Target, cytochrome c from Methylosinus: MRWRVAGFAALCLFVSSVATRGEDADRRVAIVLTAEEKAFVLGQMRLFVESIERIVSSLAAGDRTTAAEAAAARGGKRFQAENVMPATLGAKFPEMWRSFGQPMRKGFDELADGLAQGEPESRALARLGETMRNCVSCHQSYRIIDARD

Starting minibinder: MSEREEMKARVRRARSEIQKEMKRARKRREERKRELEEDEDDDELLRELEEDDEMYEHLQQVRRNQRAFVRLWLEEEQGDYPDLDDEDEEEDEQ

Predicted starting complex, target first:
């Protein structure tokens, strides 16, 4: 017997410095929306996902007409004419809209116009990529939370 | 199919089309590089090579932006996120 097991009475100070997972490291600006406003925003995000897929698929098929229409459907001209934004939402985040929303929708209009005017596919993809930077920048800057949740 | 499942399917379809087009652009690039070995001063082939490189670069940007968009927004706000681990199947740069 060369080793002995000494019983250590470990005095455990129960103050564990548990880094609580409750501390939010997310530095994005919280956007507080009602359920109706959130439903509208999520519906718009679904339409963007659909339109981006349609643009890419149509360009891959050589169908510039369908690609241009899918881009125009997300453009600012169409969005303004449809006038579907909840009135309460438009006043909440004018900086988000001005900095990212409007440039994004203008980018989709320019993409549609360029495709209709016969610009090369590689240039159309450049416009799509640039337009989508507005999506990324907004999502890196803001997050949505429910009112009272 | 639920609304969430439809959204995931569209994200996967767009990613698949982007990846197919990137592979096509890469294959055209390799063929043009081989043709240039026979005529290094073929200006049309050089221009076509540049166009394929631009196409590939722009497709990469669209793919990155789609992934960032979907990951940051839909995962957090929807509570479910399509598996977009891009390029587990990505061909290595040969």
């Amino acid at each position: 017997m060369r080793w002995r097991v000494a019983g250590f009475a470990a005095l455990c100070l129960f103050v564990s410095s548990v880094a609580t997972r409750g501390e939010d490291a997310d530095r994005r600006v919280a956007i507080v929306l009602t359920a109706e406003e959130k439903a509208f925003v999520l519906g718009q995000m679904r339409l963007f996902v659909e339109s981006i897929e349609r643009i890419v698929s149509s360009l891959a098929a050589g169908d510039r007409t369908t690609a241009a229409e899918a881009a125009a459907a997300r453009g600012g001209k169409r969005f303004q004419a449809e006038n579907v934004m909840p009135a309460t939402l438009g006043a909440k985040f004018p900086e988000m809209w001005r900095s990212f929303g409007q440039p994004m929708r203008k980018g989709f209009d320019e993409l549609a116009d360029g495709l209709a005017q016969g610009e090369p596919e590689s240039r159309a993809l450049a416009r799509l990529g640039e337009t989508m930077r507005n999506c990324v920048s907004c999502h890196q800057s803001y997050r949505i939370i429910d009112a009272r949740d | 199919m639920s609304e969430r499942e439809e959204m995931k399917a569209r994200v996967r379809r767009a990613r698949s089309e982007i990846q197919k087009e990137m592979k096509r652009a890469r294959k055209r690039r390799e063929e043009r590089k081989r043709e240039l070995e026979e005529d290094e001063d073929d200006d049309e082939l050089l221009r076509e090579l540049e166009e394929d490189d631009e196409m590939y670069e722009h497709l990469q940007q669209v793919r990155r932006n789609q992934r960032a968009f979907v990951r940051l927004w839909l995962e957090e706000e929807q509570g479910d996120y399509p598996d977009l681990d891009d390029e587990d199947e990505e061909e290595d740069e040969q």

All structures, and all verdicts on whether a mutation raised, lowered or preserved binding, were computed rather than measured.

## Mutant 1: M7T

Judged against the starting design, which served as the baseline, M7T conferred essentially no change in predicted binding. M7, in binder helix 1, had packed against target R46 and V49, whereas the shorter threonine only grazed them. Close packing here therefore appeared dispensable. The mutation was not retained.

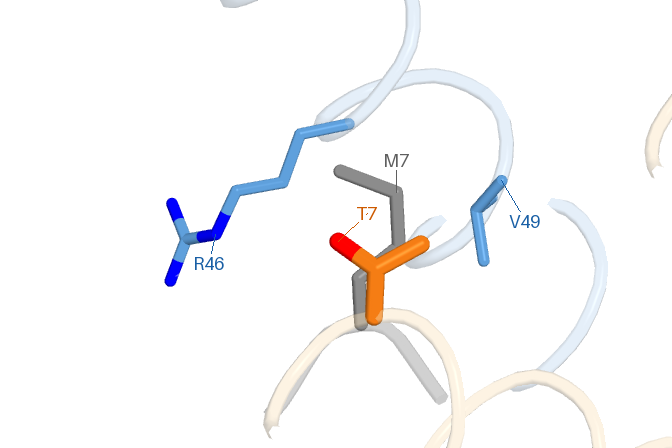
M7T beside target R46 and V49, with the old side chain gray, the new one orange and target residues blue. Here and below, any dashes link polar atoms that lie close in one sampled model; the text counts only contacts that most of the models share.

## Mutant 2: M7R, V11L, Q66E, E77D

The M7R/V11L/Q66E/E77D variant was predicted to be a far weaker binder than the baseline and was discarded. Originally, binder M7 and Q66 had rested against target R46/V49 and M132, respectively, while V11 and E77 skimmed target V49 and L42. The mutant could not be placed reliably, leaving its contacts unknown. New charges beside hydrophobic target residues may have contributed.

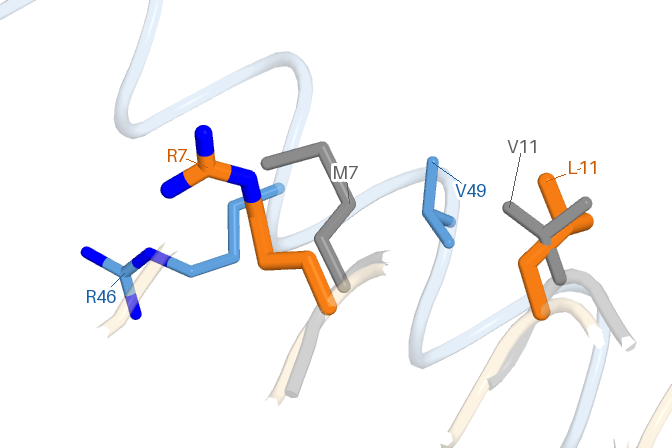
M7R and V11L near target R46 and V49, with the mutant superimposed on the baseline pose.

## Mutant 3: E54D, L59F, E76V

E54D/L59F/E76V was a computed regression from the baseline and was not kept. In binder helix 2, D54 lost a marginal contact with target S122, and F59 met target L125 as leucine had. V76 exchanged a salt bridge with target R28 for packing against target L42 and I144, while binder E75 took over the bridge. These contacts did not clearly explain the decline.

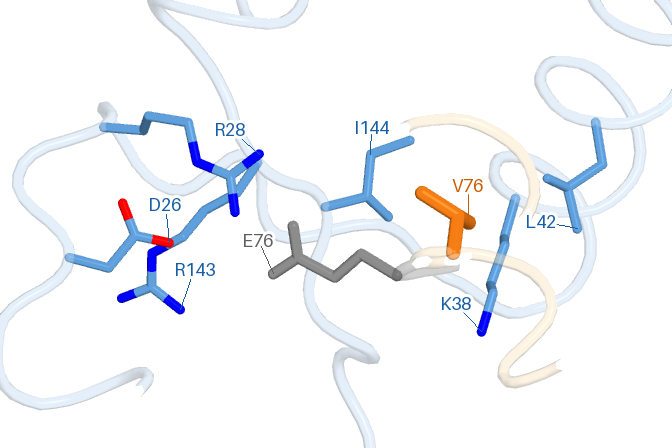
E76V with target R28, L42, I144 and neighboring residues.

## Mutant 4: F69H

Modelling indicated that F69H weakened the interface, so the baseline stood. F69, in binder helix 2, had nestled among target M45, V49, C135 and H139. Histidine contacted target M45, F48 and H139 and made a backbone hydrogen bond to H139, but left V49 and C135. Binder E3 and R13 also lost packing against target R46 and E53, respectively. The largely hydrophobic patch probably suited phenylalanine better than a smaller, polar ring.

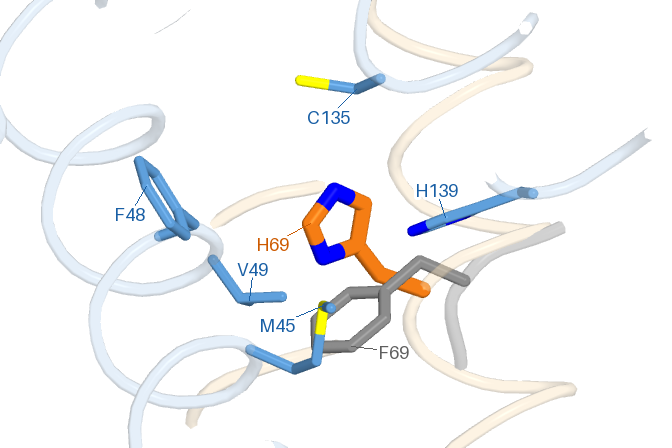
F69H among target M45, F48, V49, C135 and H139, with the old binder superimposed on the new pose.

## Mutant 5: E21L

In this binder, E21L boosted predicted binding and established a new baseline. E21, in helix 1, had lain against target A60, close to the like charge of target E121. Leucine preserved the A60 contact and presumably relieved the repulsion. Binder E17 gained packing against target V56, binder R24 hydrogen-bonded to the target A60 backbone, and the bridge to target R28 passed from binder E76 to E75.

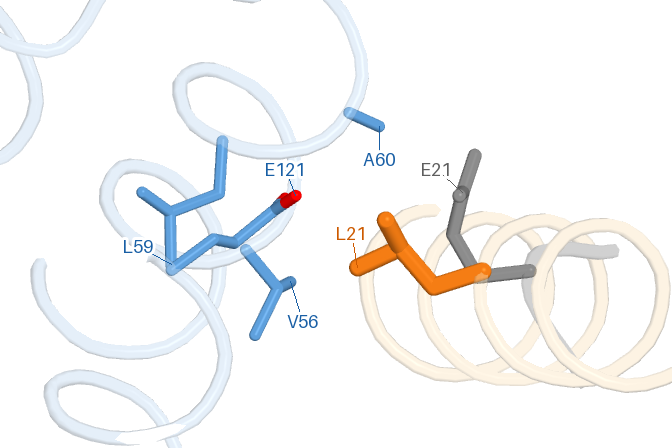
E21L near target V56, L59, A60 and E121.

## Mutant 6: M7K, Q66L, E75R

M7K/Q66L/E75R made predicted binding far weaker than the baseline's and was rejected. Binder K7 lost methionine's contacts with target R46, V49 and E50, although L66 engaged target M132 more closely than glutamine had. Binder R75 gave up the bridge to target R28, which binder E76 regained. Positive charges at positions formerly contacting target arginines were plausibly unfavorable, but no mutation was tested alone.

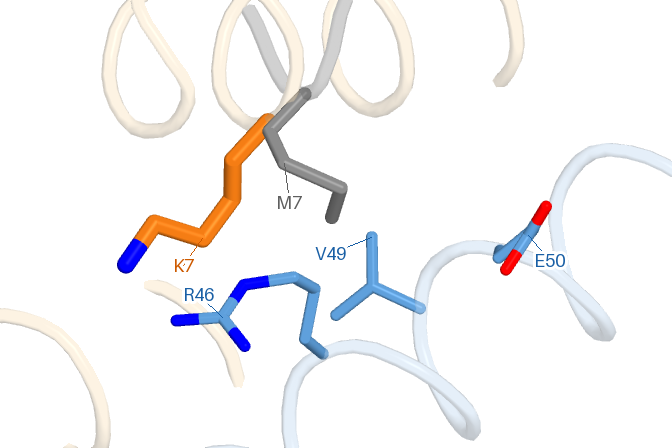
M7K with target R46, V49 and E50.

## Mutant 7: E6R, M55S, W73L

Judged against the baseline, E6R/M55S/W73L conferred improved predicted binding, and all three mutations were carried forward. Position 6, in helix 1, had no persistent target contact before or after. In helix 2, M55 had touched target E121, S122 and L125, of which serine kept S122. W73 had covered target M45, R46 and V49, of which leucine kept M45.

Elsewhere, binder E17 reached target A60, binder L21 reached target L59, and binder R28 formed a salt bridge with target E121, while binder E75 lost its bridge. Removing methionine's bulk may have opened access to target E121, although the gain could not be assigned to one mutation.

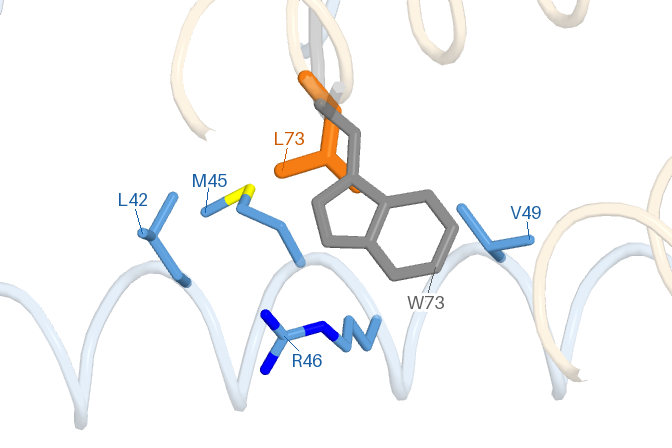
W73L beside target L42, M45, R46 and V49.

## Mutant 8: E54L

The E54L variant was modelled as roughly equivalent to the baseline and was not adopted. Both side chains at this helix 2 position merely brushed target S122, consistent with a peripheral role. A new hydrogen bond from binder E51 to target S122 brought no evident benefit.

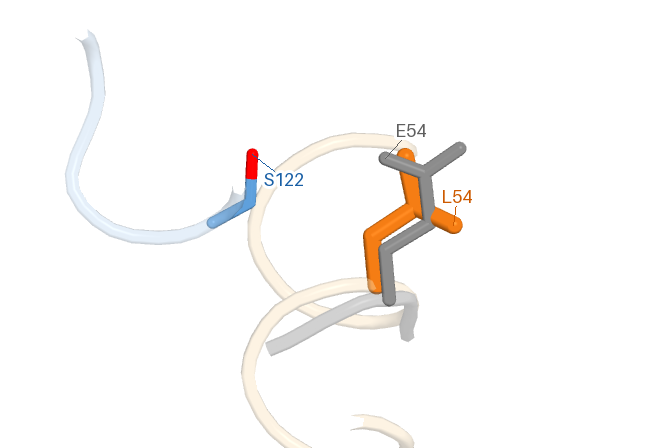
E54L beside target S122.

## Mutant 9: E3W, R67S, R71M, E75F

E3W/R67S/R71M/E75F was a large predicted regression, leaving the baseline unchanged. In helix 1, tryptophan still lay against target R46 but could not reproduce the salt bridge of E3. The three helix 2 positions lacked stable target contacts in either design. Bridges from binder R10 to target E50 and binder R28 to target E121 also disappeared, as did packing between binder L21 and target L59. Lost charge pairing was a plausible cause.

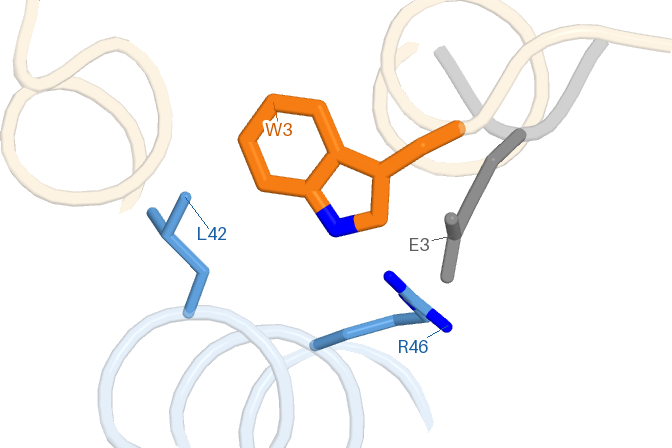
E3W near target L42 and R46.

## Mutant 10: L21Y

According to the model, L21Y weakened the interface, and the baseline leucine was kept. Tyrosine preserved contacts with target L59 and A60, added target E121 and L125, and hydrogen-bonded to E121. However, binder R10 lost its packing and salt bridge with target E53, and binder E17 left target V56. Accommodating the larger ring may have disturbed helix 1 enough to outweigh the local gains.

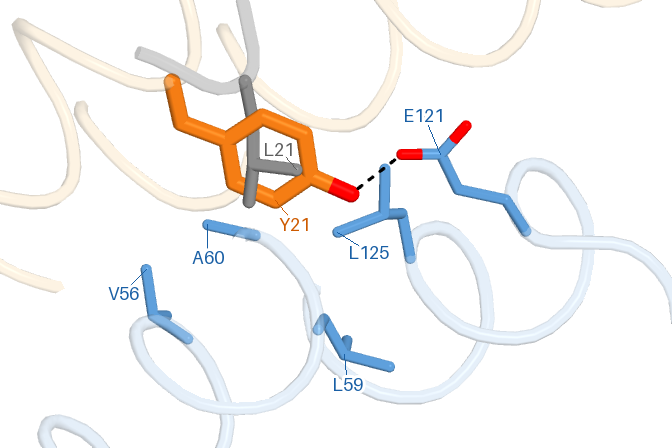
L21Y among target V56, L59, A60, E121 and L125.

## Mutant 11: H58N, Y81F, D86E

In this binder, H58N/Y81F/D86E did not appreciably alter predicted binding, and the baseline remained. N58, in helix 2, retained histidine's packing against target L125 and A126 and added a hydrogen bond to the target S122 backbone. Binder M7 meanwhile lost packing against target R46. Binder positions 81, in a loop, and 86, in helix 3, formed no lasting target contacts in either design.

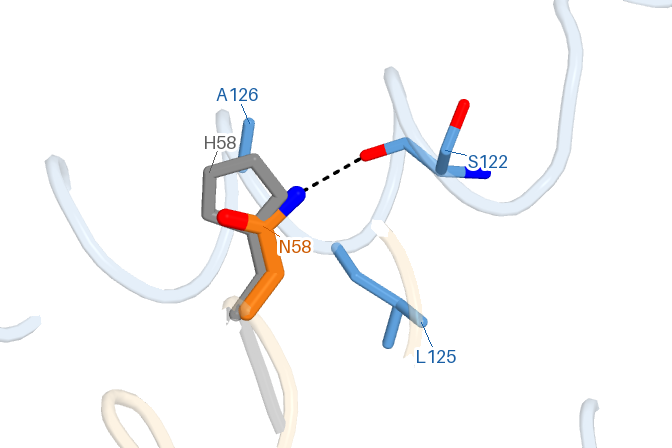
H58N beside target S122, L125 and A126.

## Mutant 12: L21V, R24H, E54D, F69V

L21V/R24H/E54D/F69V made computed binding far weaker than the baseline's and was discarded. Binder F69 had packed among target M45, F48, V49, C135 and H139, whereas valine only skimmed V49, C135 and V136. Binder V21 traded target L59 for V56, H24 lost arginine's packing and hydrogen bond with target A60, and position 54 stayed marginal.

The pose shifted, salt bridges from binder E3 and R10 to target R46 and E53 broke, and binder E17 approached the like charge of target E53. An underfilled patch around binder position 69 probably contributed, in keeping with F69H.

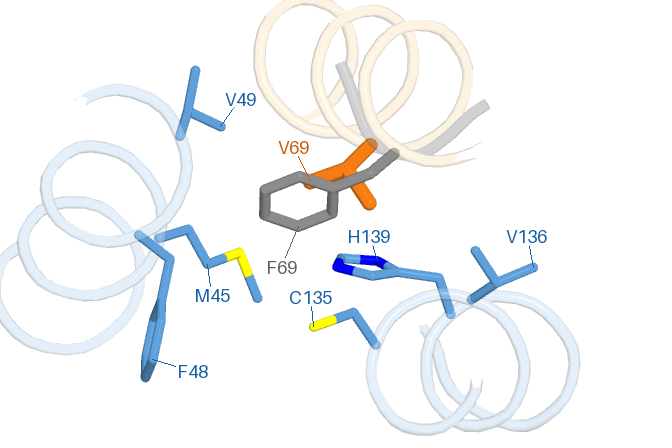
F69V among target M45, F48, V49, C135, V136 and H139.

## Mutant 13: R24Q, H58N, L72G, E90D

Relative to the baseline, R24Q/H58N/L72G/E90D conferred improved predicted binding, and the set was adopted. Binder Q24 kept the hydrogen bond to the target A60 backbone without arginine's packing, and N58 again bonded to the target S122 backbone. G72, in helix 2, gave up most of leucine's contact with target H139, while position 90, in helix 3, remained unengaged.

Binder K20 and L21 gained packing against target A60 and V56, respectively, and binder S55 hydrogen-bonded to target E121. These additions may have helped. Because H58N had also appeared in a neutral mutant, its hydrogen bond alone seemed an insufficient explanation.

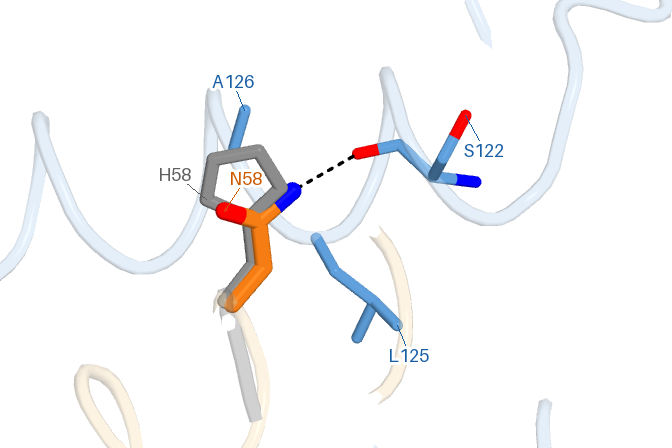
H58N with target S122, L125 and A126.

## Mutant 14: R10K, E54K, N58V

The R10K/E54K/N58V variant was predicted to bind far more weakly than the baseline and was rejected. R10, in binder helix 1, had formed salt bridges with target E50 and E53, whereas lysine merely rested against E50. Binder V58 kept asparagine's packing but lost the bond to the target S122 backbone, and K54 lost a faint contact with S122. Binder S55 also lost its hydrogen bonds to target E121 and S122. Arginine's broad guanidinium group and asparagine's amide probably suited these polar partners better, though their effects were not separated.

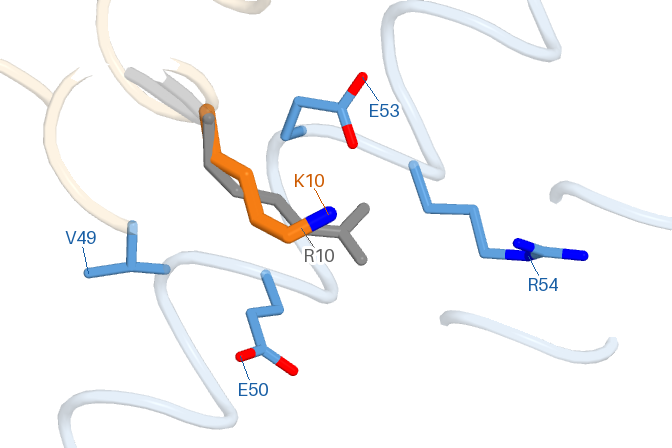
R10K near target V49, E50, E53 and R54.

## Mutant 15: L73W

L73W represented essentially no predicted change from the baseline and was not retained. The restored helix 2 tryptophan added target V49 to leucine's contacts with target M45 and R46. Other packing was redistributed, with binder F69 gaining target I52 but losing M45. This suggested that W73L alone had not driven the improvement in mutant 7, although the backgrounds differed.

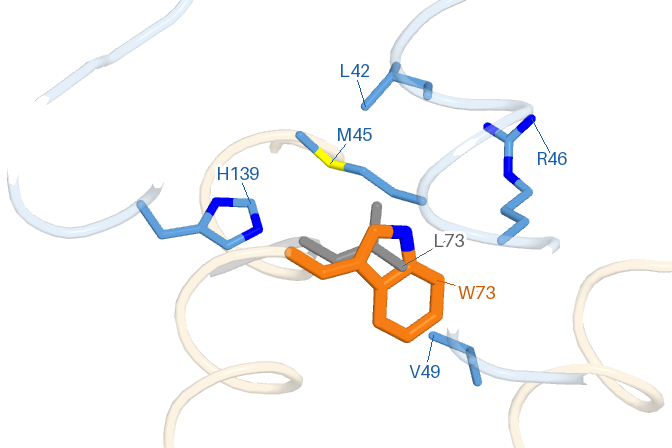
L73W among target L42, M45, R46, V49 and H139.

## Final design and target preferences

Mutant 13 was the best design, with predicted binding far better than that of the starting binder. It carried E6R, E21L, R24Q, M55S, H58N, L72G, W73L and E90D.

Final sequence: MSERERMKARVRRARSEIQKLMKQARKRREERKRELEEDEDDDELLRELEEDDESYENLQQVRRNQRAFVRGLLEEEQGDYPDLDDEDEDEDEQ

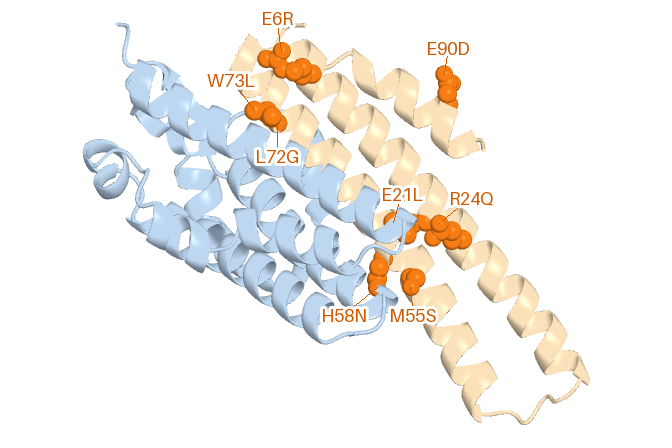
The final complex, with the target pale blue, the binder pale orange and side chains differing from the start shown as orange spheres.

The predictions favored hydrophobic side chains of matched size: phenylalanine at binder position 69, against target M45, F48, V49 and C135, and leucine at 21, against target V56, L59 and A60. Single mutants supported both choices. Combined mutants suggested a preference for complementary charges, pairing binder E3 with target R46, binder R10 with target E50 and E53, and binder R28 with target E121. They also pointed to small hydrogen-bonding side chains at binder positions 55 and 58, near target S122.

The models tolerated threonine at binder position 7, leucine at 54, and leucine or tryptophan at 73. They disfavored glutamate or bulky tyrosine at 21 and histidine at 69. Less certainly, they argued against valine at 69, a positive charge at 7, and removal of the salt bridges at 3 and 10.